# Reading side-chain swaps in a nanobody against YcgR

The target is the flagellar brake protein YcgR from Thauera aminoaromatica.

Target sequence: MAELSTPSPASPAPLDGGRGDELEKFTLRGARQILQLLQDLITHRGLITAHTGGGHSFMTAVLKVDEERGRVVLDPSPDPQANRRALAAPRLTCVTQLDGIRIQFPLVGLGEGQDKGRPALFAPLPAEMLRLQRREFYRLQVPLAHELSCLLKAEDLARKPVEVSARVIDIGAGGVAVVVPTGAAEFVIGGTLPACRLALPDGEPIELDLEVRNLNRQTQRNGTEQLRVGLRFAALPRAADTRIQRYIFKTERALNAKARGGL

Starting nanobody sequence: QVQLVESGGGMVQPGGSLRLSCAASGFTFREYAMSWVRRAPGKGPEWVSYISPLSGSKDYADSVKGRFTISRDNAKNTLYLQMNSLKPEDTALYYCARDLDLWDAGKFDIWGQGTQVTVSS

This is the structural model for those sequences.
Amino acid sequence: MAELSTPSPASPAPLDGGRGDELEKFTLRGARQILQLLQDLITHRGLITAHTGGGHSFMTAVLKVDEERGRVVLDPSPDPQANRRALAAPRLTCVTQLDGIRIQFPLVGLGEGQDKGRPALFAPLPAEMLRLQRREFYRLQVPLAHELSCLLKAEDLARKPVEVSARVIDIGAGGVAVVVPTGAAEFVIGGTLPACRLALPDGEPIELDLEVRNLNRQTQRNGTEQLRVGLRFAALPRAADTRIQRYIFKTERALNAKARGGL
Amino acid sequence: QVQLVESGGGMVQPGGSLRLSCAASGFTFREYAMSWVRRAPGKGPEWVSYISPLSGSKDYADSVKGRFTISRDNAKNTLYLQMNSLKPEDTALYYCARDLDLWDAGKFDIWGQGTQVTVSS
Repeated sequence: MAELSTPSPASPAPLDGGRGDELEKFTLRGARQILQLLQDLITHRGLITAHTGGGHSFMTAVLKVDEERGRVVLDPSPDPQANRRALAAPRLTCVTQLDGIRIQFPLVGLGEGQDKGRPALFAPLPAEMLRLQRREFYRLQVPLAHELSCLLKAEDLARKPVEVSARVIDIGAGGVAVVVPTGAAEFVIGGTLPACRLALPDGEPIELDLEVRNLNRQTQRNGTEQLRVGLRFAALPRAADTRIQRYIFKTERALNAKARGGL
Repeated sequence: QVQLVESGGGMVQPGGSLRLSCAASGFTFREYAMSWVRRAPGKGPEWVSYISPLSGSKDYADSVKGRFTISRDNAKNTLYLQMNSLKPEDTALYYCARDLDLWDAGKFDIWGQGTQVTVSS
């Protein structure tokens, strides 16, 4: 079966609060901006994945923005169970894309009813909406064959400088995720690692400052423990950004070509 | 390019049934609300039924409620109208219409040629 690449993947899962600070600058809170974006969804007929919690979701669409009543009109599911879950949920997290722009927004206070005898789901206008360009949310899963690494300039438990070579497992416009052996260094959320070096396949390593955003302990099948470290680019020079974007683009094209060739 | 083709019309006696079909092509069918509209002899167009893009909401003119059922198959790009308990006043040319408005009063931009339904003794 021919598989399309996912250069603009439908990201049905919401972006979580672990990226809350990173996403704030892309969050619309103005009433006029929210109304305009909702109207754009209607005009472009954007289909929405509405997440109800517990791993459940259903497809919907914004059918109308009722400005007079301050609410949105949603297409109910033809599956009554999906509608019951939606009505029982304390919030819906709605995710969609328009022309590579990712849009995410919460709806609270969902109810069912009728407008002029026509049944639908209704909710108050969202208080906020995320609007992200693809590069602002996309994370490339780095192929193992690339052996992409980042030299971290960190500290050990005794606060002595150490250099840790970390394997890069994903990369995006805003940062990388790496893995290191547990105990290789001491990482603090919010801490800055200056003058790290990101090794891309096509040139000299990039020198950049990183900020620790998250830490997750992982146990591999062989019992070995490692630490997944989420790192934000603290200040990314334009030349470095260009090289990172070029790497992501070329790697995606190469992965897509292999997927088509593997038909 | 954009095309709607109705079928399934014919002559039937009062109390009979017909099922109309509308094949859509040249556009992403599931993104649009759809309607059936009819035109009786000597009359203007009359809206008959509405269905939302994902089939979660349906609506009918009072004159056909309880007798007609709209449905759609988005995988087959097809709209349907099941017409039961047909009456002579249902005699009309039935059109499938694409609605630019997803909810409110229709801004129908694309129509088929229609399929004739005749209900007579």

All structures and binding outcomes here are computed rather than measured.

## G56→N + K58→R

Q: Does G56→N + K58→R, in the binder's CDR2, make association with the target less stable?

A: Yes, predicted association becomes far less stable. In the parent sequence, our best design so far, G56 makes a backbone hydrogen bond to target D75, while K58 only grazes target P119. The mutant cannot be placed reliably, and the paired swaps leave the blame unassigned.

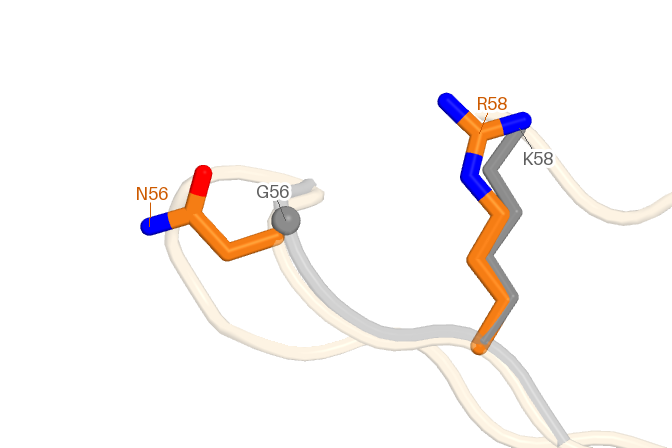
G56→N + K58→R, with the old binder laid onto the new pose (old side chains gray, new orange) and no target residue, otherwise blue, near enough to draw. In every panel, a dashed line is a polar contact in that particular model; the text follows the consensus of the predictions, so the two can differ.

## G56→S + K58→R

Q: In which direction does G56→S + K58→R shift affinity?

A: Downward; predicted affinity drops steeply. Serine is smaller than asparagine, yet again no trustworthy complex forms. Perhaps the backbone bond to target D75 needs glycine, although K58→R remains a suspect too.

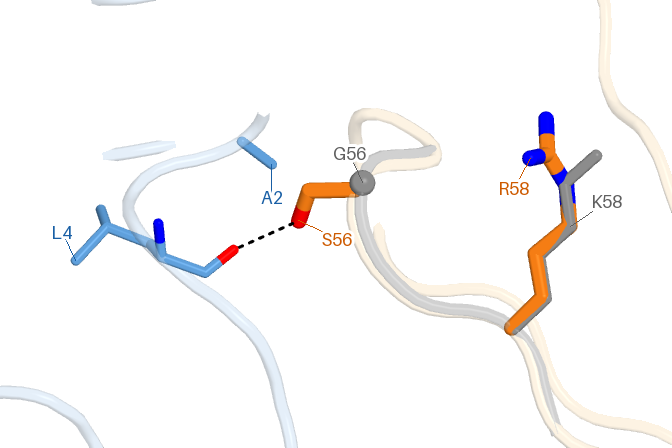
G56→S + K58→R, with the old binder overlaid on the new pose near target A2 and L4.

## S52→T + K58→R

Q: Would the S52→T + K58→R mutant hurt the binder's grip?

A: Yes, it is predicted to weaken binding greatly. Binder S52 hydrogen-bonds to target D75. Threonine keeps the hydroxyl but adds a methyl group that might crowd this spot. With the mutant's placement uncertain and K58→R also present, that remains a guess.

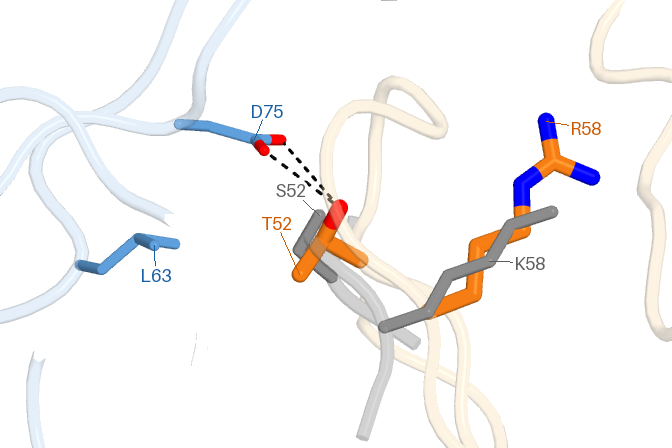
S52→T + K58→R, with target L63 and D75.

## G56→S

Q: Does G56→S alone improve binding, or is it a liability?

A: It's a severe predicted liability, leaving no reliable binding pose even with K58 intact. Glycine allows backbone angles and close approaches that other residues resist. Either could underlie its bond to target D75, which would fit the asparagine mutant too.

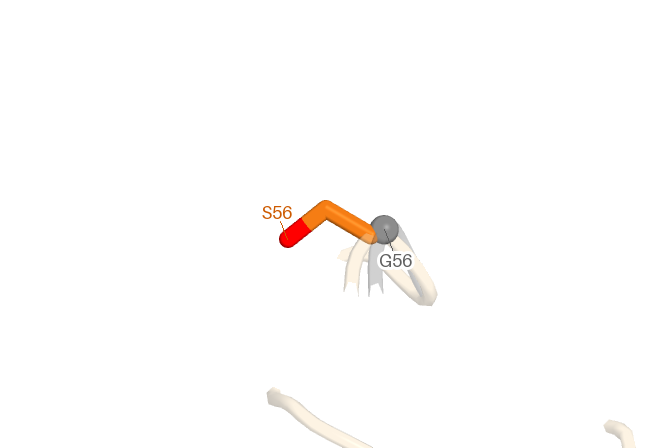
G56→S, with the old binder overlaid on the new pose and no target residue within drawing distance.

## E31→T

Q: Does E31→T, in CDR1, make the association less stable?

A: No, modelled association becomes more stable. Binder E31 lies against target R45 without forming a salt bridge. T31 keeps that contact and adds target L47, suggesting that a short, partly nonpolar side chain suits this patch. The swap joins the parent sequence.

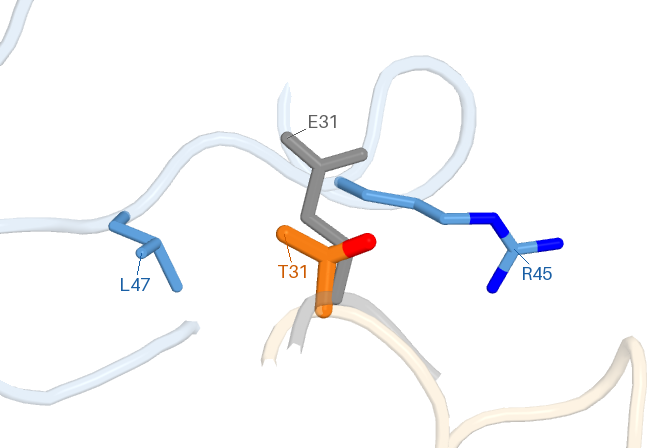
E31→T, with target R45 and L47.

## W103→Q

Q: Which way does W103→Q, in CDR3, move affinity?

A: Downward; computed affinity falls sharply. Binder W103 nestles among target L63, K64, V73, D115, R118 and A120, hydrogen-bonding to D115 and, through backbone, to R118. Glutamine retains only the K64 contact, and binder P53 and L54 lose target L63 and L47, respectively. Gains elsewhere, including a salt bridge from binder D104 to target K116, apparently cannot replace the broad aromatic ring.

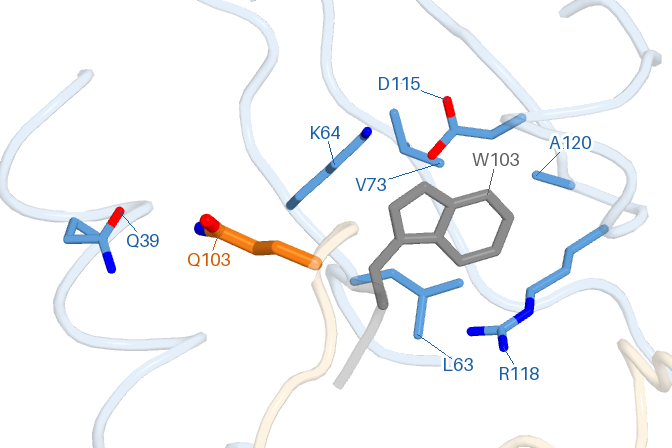
W103→Q, with target residues including L63, K64, V73, D115, R118 and A120.

## S55→I

Q: Would S55→I, in CDR2, loosen the binder's hold?

A: Yes, predicted binding is much weaker. Binder S55 merely brushes target D75 and P78, yet the isoleucine mutant finds no dependable pose. A bulky, branched residue may distort the loop between binder L54 and G56, which both make backbone hydrogen bonds to target D75.

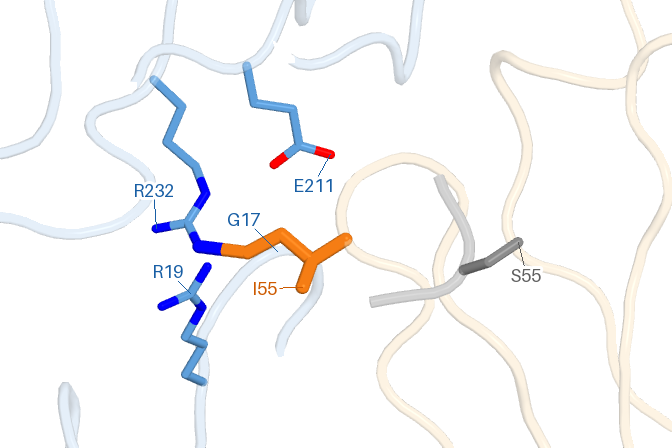
S55→I, with the old binder overlaid on the new pose near target G17, R19, E211 and R232.

## W103→D

Q: Is W103→D an improvement or a liability?

A: It's a major liability for predicted binding. Aspartate forms salt bridges with target K64 and K116 but gives up tryptophan's contacts with target L63, V73, D115, R118 and A120. Binder P53 and L54 again lose packing. As with glutamine, polar gains seem a poor trade for covering this partly hydrophobic surface.

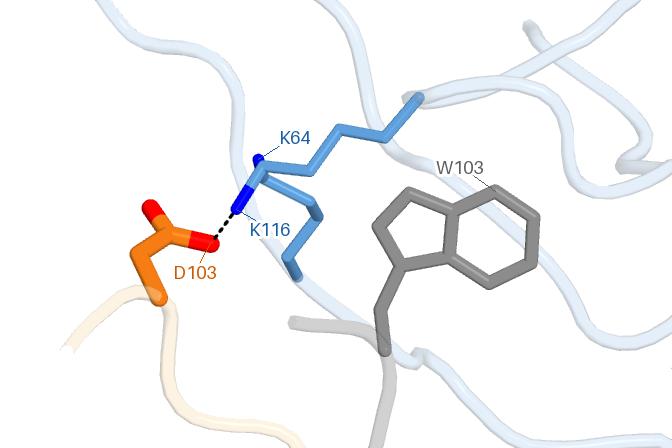
W103→D, with the old binder overlaid on the new pose beside target K64 and K116.

## S55→G

Q: Does S55→G destabilize the complex?

A: No, the complex is predicted to become more stable. Like serine, glycine only skims target D75 and P78, so contacts do not explain the gain. It may let the loop turn more easily, consistent with isoleucine's poor showing. The parent sequence now carries E31→T + S55→G.

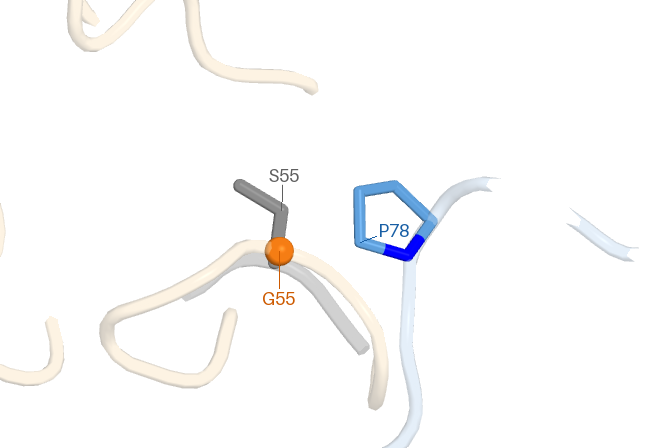
S55→G, with target P78.

## A105→I

Q: In which direction does A105→I, in CDR3, shift affinity?

A: Neither; expected affinity is about unchanged. Binder A105 has no lasting target contact, whereas isoleucine rests against target R118, and binder D104 gains a salt bridge to target K116. Added contacts need not bring a net benefit, and the parent sequence stays as it is.

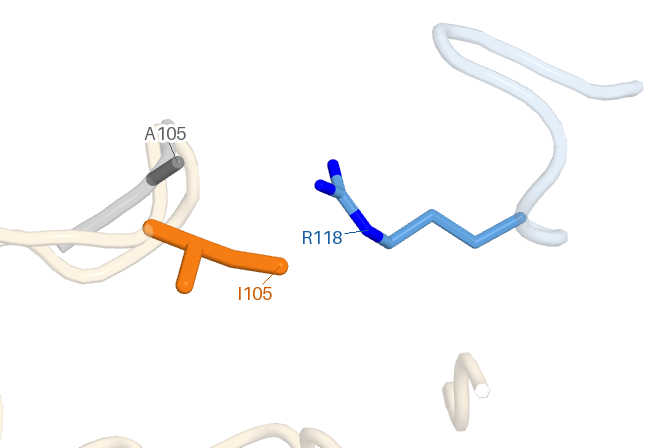
A105→I, with target R118.

## A105→S

Q: Would A105→S hurt the binder's grip?

A: No, it is predicted to improve it slightly. Serine adds a hydrogen bond to target R118 that alanine lacks, although binder W103 loses its hydrogen bond to target D115. From this position, the arginine may prefer a small polar partner to isoleucine's nonpolar bulk. The swap is carried forward.

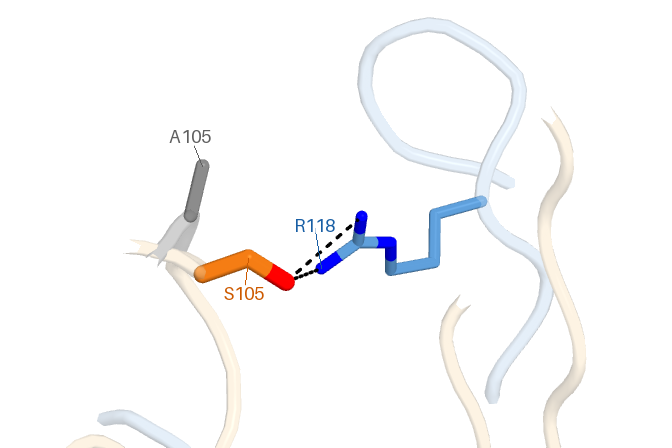
A105→S, with target R118.

## D59→V

Q: Does D59→V, in CDR2, help binding, or is it a liability?

A: It's a predicted liability. Valine still touches target R118 but cannot form aspartate's salt bridge, and binder Y50 and S105 lose their packing and hydrogen bond, respectively, with that arginine. The charge pair may hold R118 in place for these partners. New hydrogen bonds from CDR1 to target T6 and R45 do not appear to compensate.

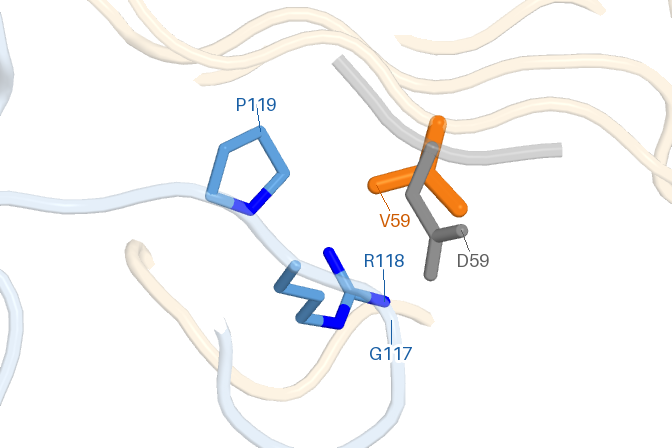
D59→V, with target G117, R118 and P119.

## S57→M

Q: Does S57→M, in CDR2, make the association less stable?

A: Yes, computed stability declines. Binder S57 hydrogen-bonds to the backbone of target P119; methionine instead leans on target R118 and P119. Despite new polar contacts elsewhere, binder Y50, P53 and L54 lose packing against target R118, L63 and D75, respectively. The longer side chain probably both sacrifices a useful bond and displaces its neighbours.

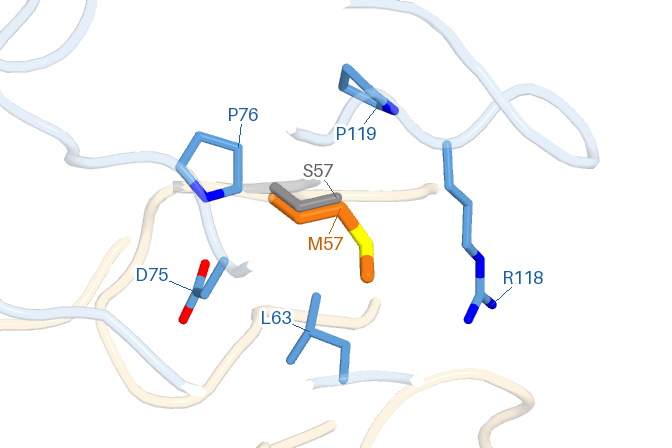
S57→M, with target L63, D75, P76, R118 and P119.

## D104→W

Q: Which way does D104→W, in CDR3, shift affinity?

A: Neither way; predicted affinity holds about steady. Tryptophan forfeits aspartate's salt bridge to target K64 but spreads across target K64, D115 and K116, while binder S105 loses its bond to target R118. Gains and losses plausibly cancel, and the parent sequence keeps D104.

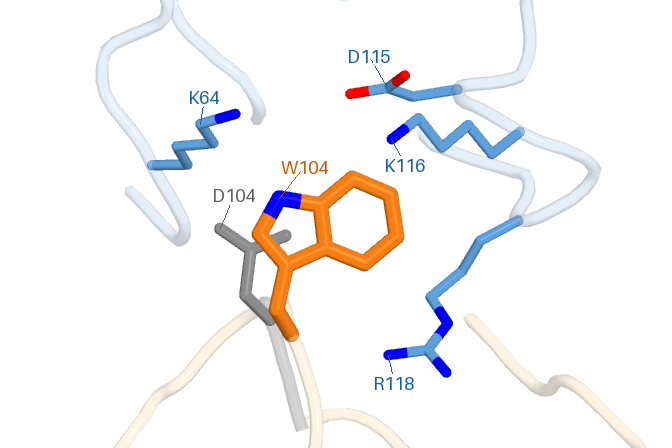
D104→W, with target K64, D115, K116 and R118.

## E31→T + S55→G + A105→S

The best design overall combines these swaps and is predicted to bind far better than the start, with a confidently modelled interface.

Final sequence: QVQLVESGGGMVQPGGSLRLSCAASGFTFRTYAMSWVRRAPGKGPEWVSYISPLGGSKDYADSVKGRFTISRDNAKNTLYLQMNSLKPEDTALYYCARDLDLWDSGKFDIWGQGTQVTVSS

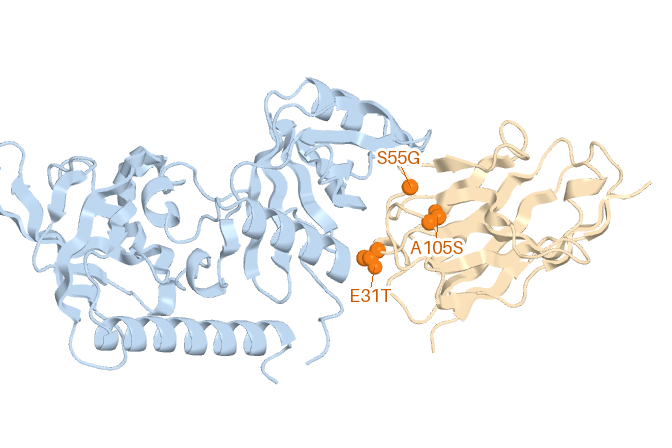
The final complex, with the target pale blue, the binder pale orange and E31→T + S55→G + A105→S as orange spheres.

What does YcgR want from a binder? The predictions favor tryptophan at binder position 103, covering the surface around target L63, V73 and A120. They favor a compact CDR2, with glycines at 55 and 56, S52 bonding to target D75, S57 bonding to target P119, and L54 against target L47, M59 and T60.

Around target R118, they favor an acidic residue at binder position 59 and, slightly, serine at 105. Threonine at binder position 31 suits target R45 and L47, while binder position 104 accepts aspartate or tryptophan. The predictions argue against bulk at binder positions 55 or 57, a side chain at 56, losing the charge at 59, and smaller polar replacements for W103.